# Designing a nanobody against a DUF3284 protein

The target is a DUF3284 domain-containing protein from Eubacteriales.

Target sequence: MIKYENKKIINANPDKIFNVFLDNAKDTFKKINLTNPIGCKTTKNVKRDSKSENISTSYLEITDFKKDKVYEITFTTEGQTFISRYMLNKLDNNQTELTSVEKFINNNNPNKILDSITKFFYSSKVKKRFNHIVNNIESNI

Starting nanobody, numbered sequentially rather than by an antibody scheme: QLQLVESGGGLVQAGGSMRLSCAASRNVRGYGLGWHRQAPGKQRELVAKIEDGKTDYADSVKGRFTISRDNTKNTVYLQMNSLKVEDTAVYYCAAANDFLFSPYWGQGTQVTVSS

Folding the sequences together gives this model.
């Protein structure tokens, strides 16, 4: 398991920031149940051969959701799980600390140690992703 | 839900020019925006994208096509010059953000280049 954490202070209250998460969730999960969004999925099923005995499934799932506080999506692919957790901590006077936690799990070998080159690529991708998420939030509040 | 609507396609003679537009139904600041195309019997391919102020083009269109965006209109454009018969395709607008994995697609607009 690999874990990366990034933080940013955003000049908005948590409800405005969470509305951006909610818009993304509505676009991603067409039939989201806003009263109980946890467990909402969108799936891709991939046959590996014509016999369908080797079907692989990729899906996105809302795995935690607390209005104005927490939004978590889990992406499960063949042998890998990727968890993106966003947490909002209200600060004084129209500021919020956004924390992003990204976790990578190899389902086939959860104790597998990644080499330093692979860790570097994941760290760079996670940082770029976080910067784009912050830019998206700041552009839409 | 985010909606993308392409316009500006049609018939044009080879060597001609055409401008495609794609209007988004809400604010797309902070999104990567792009154009893809699909010719009959072929896979959809990237034509041009713009993200973080940087542009990228397929080799087959470099120097002929220009992507641009107007954030006040939530619109992305594709200026297509020196059109060739090989540019004939359905052109799709795409928008993406990094919350997860799926771009949003328009329904497409037909571009037909006649010799």
């Amino acid at each position: 398991m690999i874990k990366y954490e990034n933080k940013k202070i955003i000049n908005a209250n948590p409800d405005k920031i969470f509305n951006v998460f909610l818009d993304n969730a509505k676009d991603t999960f067409k039939k989201i149940n806003l009263t109980n969004p946890i467990g909402c999925k969108t799936t891709k099923n991939v046959k590996r051969d014509s016999k369908s005995e080797n079907i692989s499934t990729s899906y996105l799932e809302i795995t935690d959701f607390k209005k104005d506080k927490v939004y978590e999506i889990t992406f499960t692919t063949e042998g890998q799980t990727f968890i993106s957790r966003y947490m909002l901590n209200k600060l004084d006077n129209n500021q919020t600390e956004l924390t992003s936690v990204e976790k990578f799990i190899n389902n086939n070998n959860p104790n597998k140690i990644l080499d330093s080159i692979t860790k570097f690529f994941y760290s760079s991708k996670v940082k770029k992703r976080f910067n784009h998420i912050v830019n998206n939030i700041e552009s839409n509040i | 839900q985010l909606q993308l609507v392409e316009s500006g396609g049609g018939l044009v003679q080879a060597g001609g020019s055409m401008r495609l537009s794609c209007a988004a139904s809400r604010n797309v600041r902070g999104y990567g925006l792009g154009w893809h195309r699909q010719a009959p019997g072929k896979q959809r391919e990237l034509v041009a994208k713009i993200e973080d102020g940087k542009t990228d083009y397929a080799d087959s269109v470099k120097g002929r096509f220009t992507i641009s965006r107007d954030n006040t209109k939530n619109t992305v454009y594709l200026q297509m010059n020196s059109l060739k018969v090989e540019d004939t395709a359905v052109y799709y607008c795409a928008a993406a953000n990094d919350f997860l994995f799926s771009p949003y697609w328009g329904q497409g607009t037909q571009v037909t280049v006649s010799s």

All structures and all effects of sequence changes described here are computed predictions, not measurements.

## The binder's CDR3 and CDR1 loops

Problem: What does Leu100→Thr, in the binder's CDR3, do to the starting design?

Solution: Predicted affinity is lower. Leu100 has no consistent partner on the target, and the threonine variant cannot be placed reliably, so contacts do not explain the loss. The starting design remains the incumbent, the best so far.

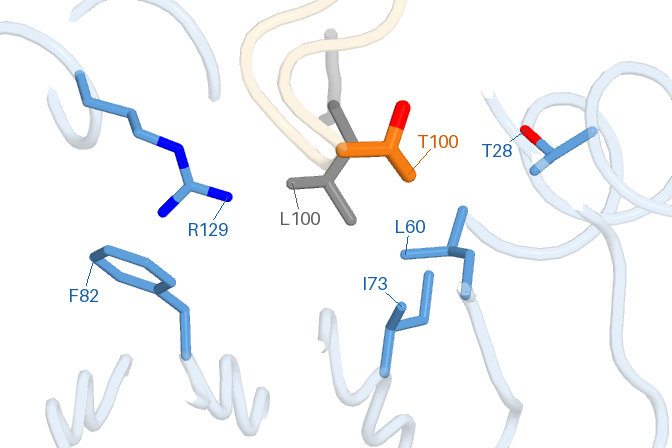
Leu100→Thr near target Thr28, Leu60 and Ile73, with the old side chain gray, the new one orange and target residues blue. In every panel, a dashed line is a polar contact in that particular model; the discussion ignores those that don't recur across predictions.

Problem: How do Arg26→Lys and Arg29→Val in CDR1 fare alongside Asp98→Glu in CDR3?

Solution: The predicted effect is negative, and the changes are dropped. In the incumbent, Arg26 forms a salt bridge with target Asp27, Arg29 rests against target Ser139, and Asp98 fits against target Arg129, His132 and Ile133. The new arrangement is uncertain, and no single change can be blamed.

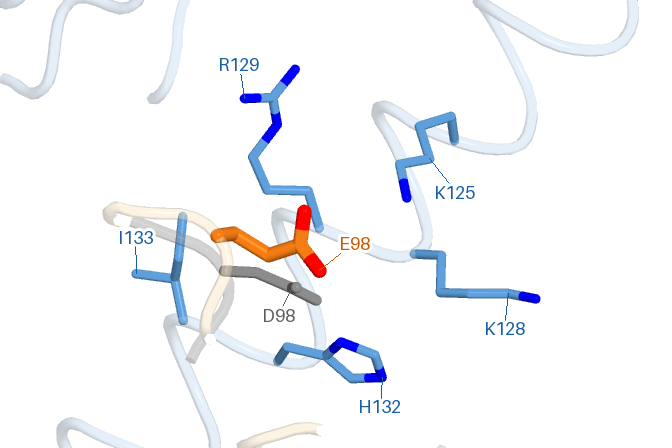
Asp98→Glu beside target Arg129, His132 and Ile133.

Problem: What follows from Arg26→Asn, Asp98→Trp and Ser102→Gln?

Solution: The set is predicted to diminish binding and is discarded. No dependable pose emerges, but neutral asparagine cannot keep the salt bridge to target Asp27, and tryptophan may crowd target Arg129 and His132. Ser102, in CDR3, only grazes target Lys44 beforehand.

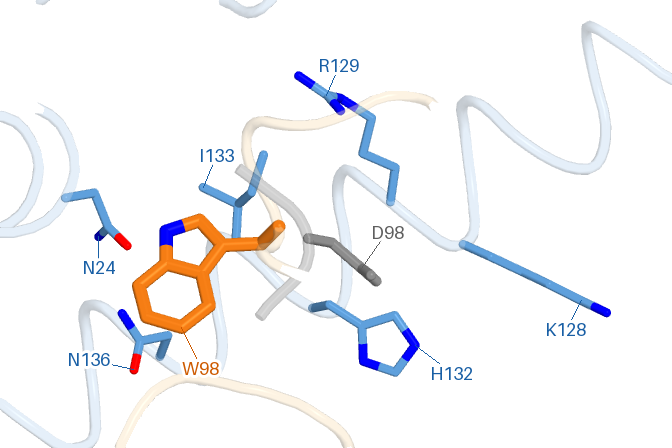
Asp98→Trp among target Arg129, His132 and Asn136.

Problem: Phe99→Tyr adds a hydroxyl to CDR3. What is its effect?

Solution: It is predicted to destabilize the complex, so phenylalanine stays. Phe99 nestles among target Phe21, Asn24, Tyr86 and Ile133. Tyrosine's placement is uncertain, but this largely hydrophobic pocket may have little tolerance for extra length or a buried polar group.

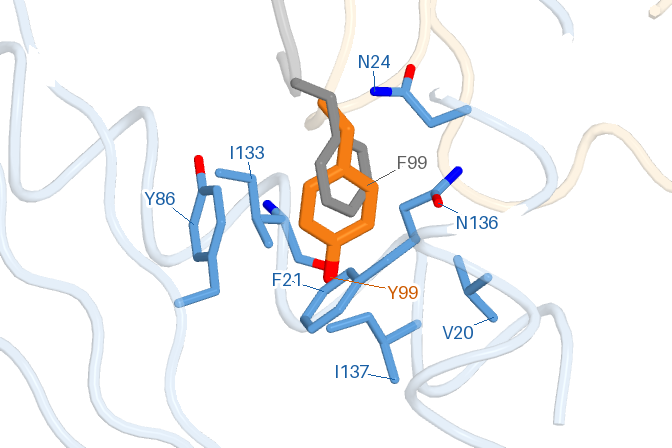
Phe99→Tyr, laid onto the earlier design's pose, with target Phe21, Asn24, Tyr86 and Ile133.

## Around target Asp27 and His132

Problem: What happens with Arg26→Tyr and Gly30→Arg in CDR1, plus Asp52→Tyr in CDR2?

Solution: Predicted affinity is about the same, and the incumbent stays. Tyr26 trades the salt bridge for a hydrogen bond to the backbone of target Asp27 and packing against target Lys30. Arg30 gains a salt bridge with target Asp23. Position 52 gives up its hydrogen bond to target His132 and leans on target Asn136. The binder shifts, and gains and losses appear to cancel.

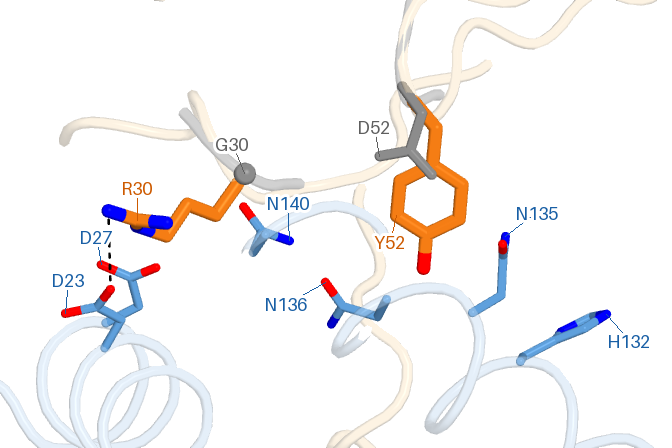
Gly30→Arg and Asp52→Tyr, with the old binder laid onto the new pose, near target Asp23, His132 and Asn136.

Problem: How does the combination of Arg26→Lys, Asp98→Glu and Phe99→Leu compare?

Solution: Predicted affinity is higher, and this design becomes the incumbent. Lys26 keeps the salt bridge with target Asp27, the longer Glu98 adds one with target Arg129, and Leu99 meets the same pocket residues as phenylalanine. Neighbouring Leu100 now reaches target Asn24 and Thr28. Lys26 and Glu98 also appear in an earlier losing design, so their company seems to matter, though no change is isolated.

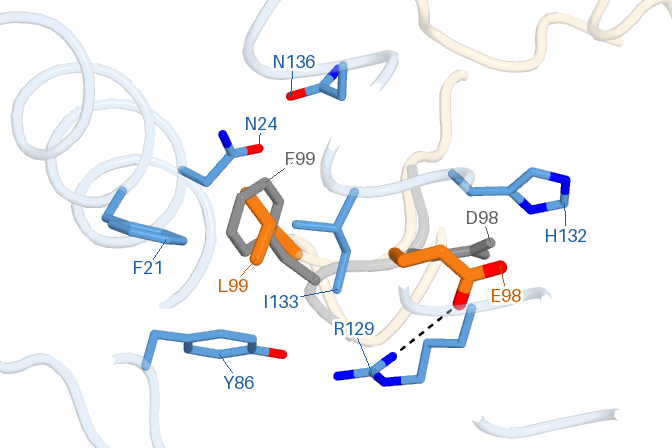
Phe99→Leu and Asp98→Glu with target Phe21, Tyr86, Arg129 and His132.

Problem: On this incumbent, what comes of Gly32→Pro in CDR1, Asp52→Ser and Leu100→Thr?

Solution: Together they are predicted to boost binding, and all are carried forward. Pro32 lies against target His132, where glycine has no steady contact, while Ser52 only brushes that histidine. Thr100 settles against target Thr28 and Leu60. The pose shifts, and Glu98 loses its salt bridge. Threonine at 100 is unfavorable alone in the starting design, so either its setting now suits it or the other changes outweigh it.

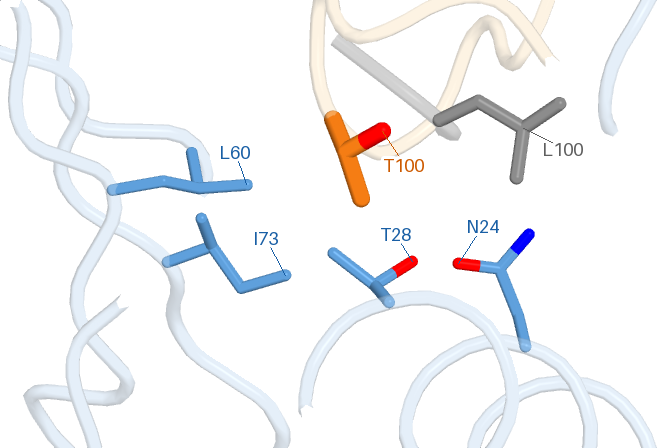
Leu100→Thr, with the old binder laid onto the new pose, near target Asn24, Thr28 and Leu60.

## Toward target Lys44 and Asn136

Problem: What do Arg29→Ala, Asn97→Gly and Ser102→Asp do?

Solution: Predicted affinity is far lower, and the incumbent stands. There, Asn97 in CDR3 hydrogen-bonds to target Asn24 and Thr28, and Arg29 lies against target Ser139. The variant has no trustworthy pose. Trimming both side chains may remove support and loosen CDR3, while the role of aspartate near target Lys44 cannot be separated out.

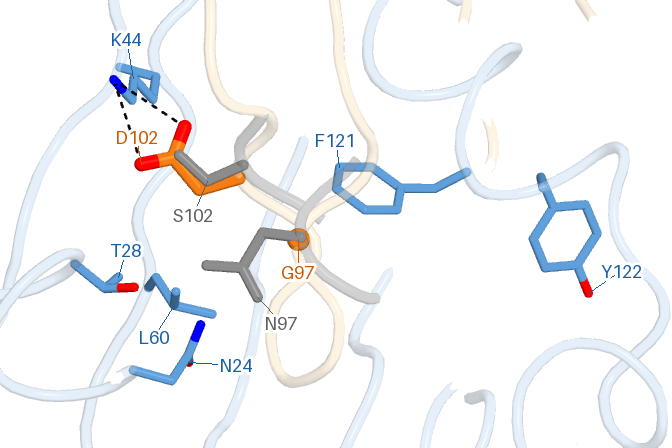
Ser102→Asp and Asn97→Gly with target Asn24, Thr28 and Lys44.

Problem: Consider Tyr31→Ser and Pro32→Tyr in CDR1, with Ser102→Leu. Which way does the prediction move?

Solution: The predicted effect is strongly negative, so none is kept. Tyr31 normally packs against and hydrogen-bonds to target Asn136, and Pro32 touches target His132. Exchanging large for small and compact for bulky could spoil the fit along that helix, although the new contacts are unresolved and Leu102 may contribute.

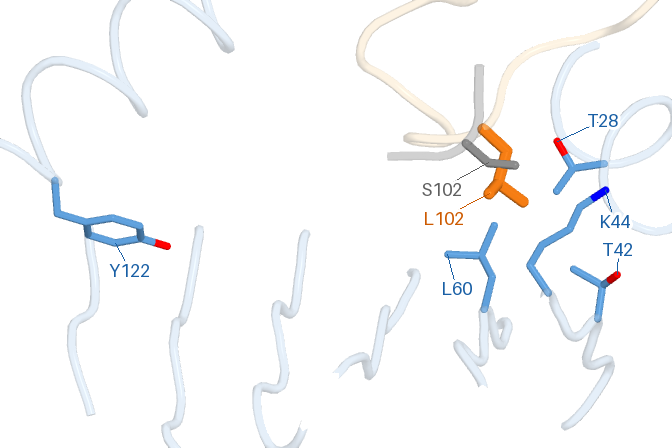
Ser102→Leu near target Thr42, Lys44 and Leu60.

## Around target Arg129, Ile133 and Thr28

Problem: What results from Leu33→Lys in CDR1, Glu98→Tyr and Leu99→Asp?

Solution: These changes are predicted to destabilize the complex severely and are rejected. With no reliable pose, one plausible cost is burying aspartate's charge in the pocket by target Phe21 and Ile133. Tyrosine also removes the acid beside target Arg129. Leu33 has no regular target contact, so lysine there might act through the nanobody's own fold.

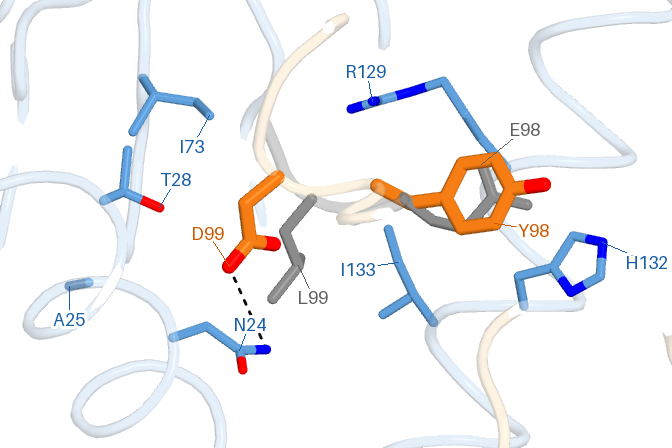
Glu98→Tyr and Leu99→Asp with target Asn24, Arg129, His132 and Ile133.

Problem: What about Glu98→Arg alone?

Solution: Predicted affinity is much lower, and glutamate is retained. Glu98 sits against target Arg129, His132 and Ile133. Arginine cannot be placed with confidence, but it probably brings both excess bulk and a repelling charge toward target Arg129.

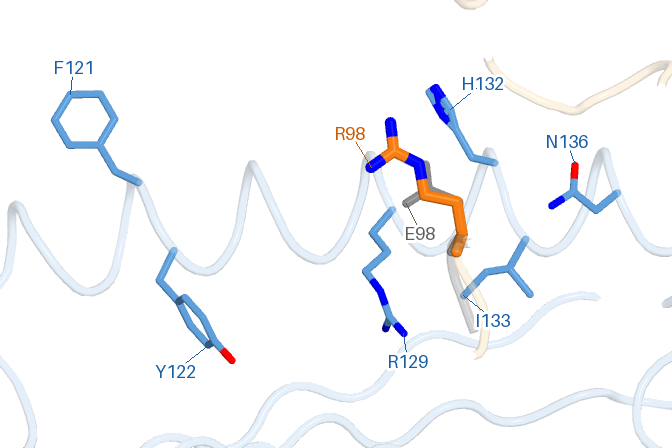
Glu98→Arg beside target Arg129, His132 and Ile133.

Problem: How does the design respond to Arg29→Ser, Pro32→Gly and Thr100→Ile?

Solution: The trio is predicted to diminish binding sharply and is set aside. Glycine removes the ring that meets target His132, serine offers less surface to target Ser139, and isoleucine replaces a hydroxyl with hydrocarbon near target Thr28. Any of these could matter, as the new geometry is undetermined.

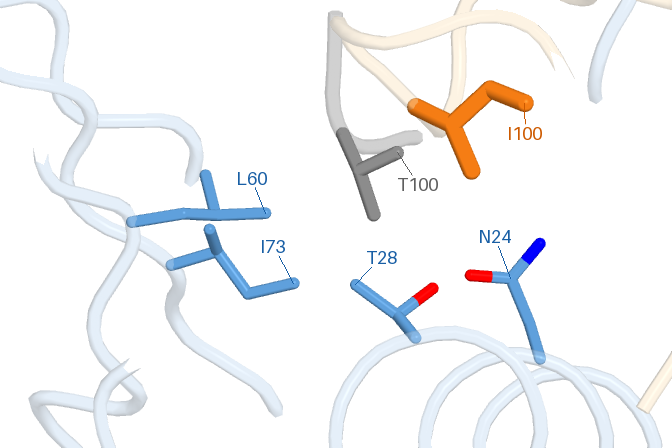
Thr100→Ile, laid onto the earlier design's pose, with target Thr28, Leu60 and Ile73.

Problem: What is the effect of Leu99→His by itself?

Solution: It is predicted to destabilize the complex greatly, so leucine remains. Leu99 contacts target Phe21, Asn24, Tyr86 and Ile133, whereas the histidine variant finds no convincing pose. As with tyrosine and aspartate, the likely difficulty is polarity in a mostly nonpolar pocket.

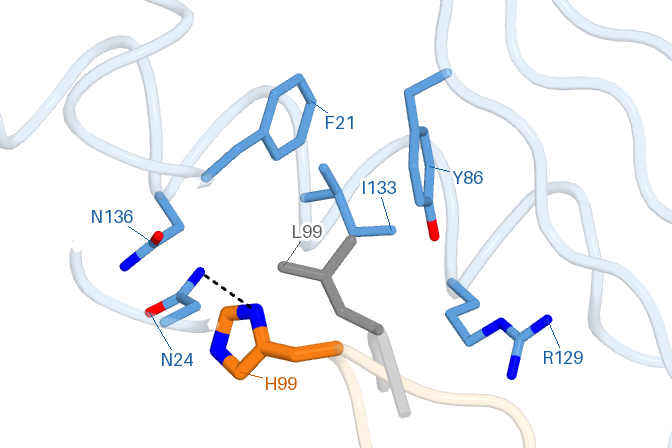
Leu99→His among target Phe21, Asn24, Tyr86 and Ile133.

## CDR1 beside target Ser139

Problem: What does Arg29→Val do as a single change?

Solution: It is predicted to stabilize the complex, giving a new incumbent. Val29 keeps the backbone hydrogen bond to target Asn136 and still rests on target Ser139, though its hydrogen bond to that serine goes. Elsewhere, binder Gln1 and Tyr104 gain hydrogen bonds to target Lys30 and Asp27, respectively. A compact, branched side chain seems sufficient in this setting, even though valine belongs to an earlier losing combination.

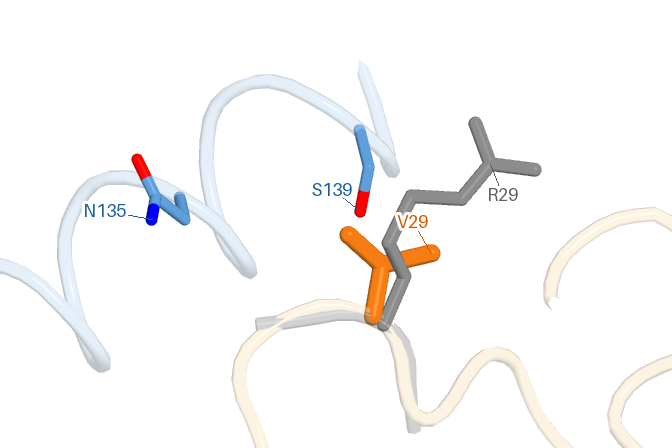
Arg29→Val near target Asn135 and Ser139.

Problem: Where do Val29→Ala, Gly30→Ser and Thr100→Ile lead?

Solution: Predicted affinity is far lower, and the incumbent is unchanged. Its Thr100 hydrogen-bonds to target Thr28, which an isoleucine side chain cannot do. Alanine may reduce packing on target Ser139, and serine may restrict the loop where Gly30 skims the target helix. Without a reliable pose, the causes remain entangled.

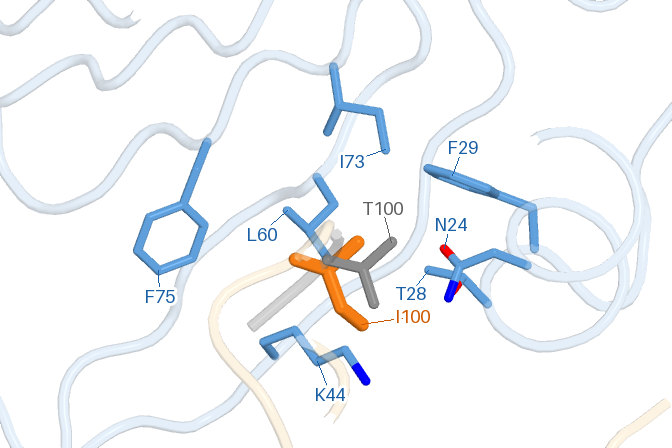
Thr100→Ile with target Thr28, Leu60 and Phe75.

## The whole interface

The best design carries Arg26→Lys, Arg29→Val, Gly32→Pro, Asp52→Ser, Asp98→Glu, Phe99→Leu and Leu100→Thr. Its predicted affinity is far higher than the starting design's, and its interface is modelled with confidence.

Final sequence: QLQLVESGGGLVQAGGSMRLSCAASKNVVGYPLGWHRQAPGKQRELVAKIESGKTDYADSVKGRFTISRDNTKNTVYLQMNSLKVEDTAVYYCAAANELTFSPYWGQGTQVTVSS

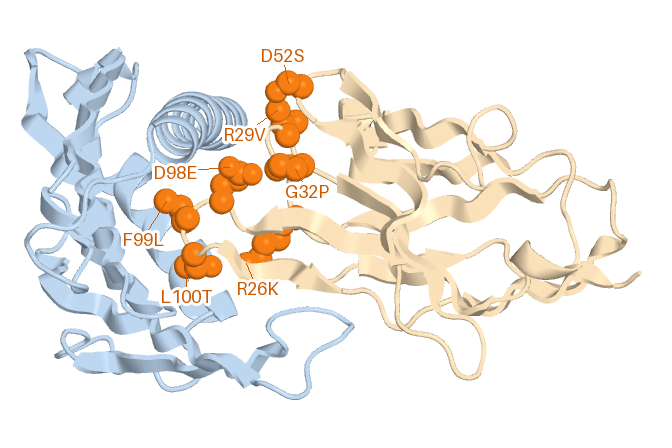
The final complex, with the target pale blue, the binder pale orange and side chains that differ from the start as orange spheres.

The predictions favor an interface centred on CDR3. Binder position 99 suits a nonpolar side chain such as leucine, facing target Phe21, Tyr86 and Ile133, and position 98 suits an acid beside target Arg129. Single changes support both preferences, as well as valine over arginine at 29, against target Ser139.

Other preferences rest on contacts and combined changes. They include hydrogen-bonding Asn97 and Thr100 near target Thr28, aromatic Phe101 against target Phe75, a positive charge at 26 for target Asp27, and Tyr31 against target Asn136, followed by Pro32.

The predictions disfavor polar or charged residues at 99 and arginine at 98. Less certainly, because they occur only in combinations, they also disfavor bulky aromatics at 98, isoleucine at 100, and alanine or serine at 29.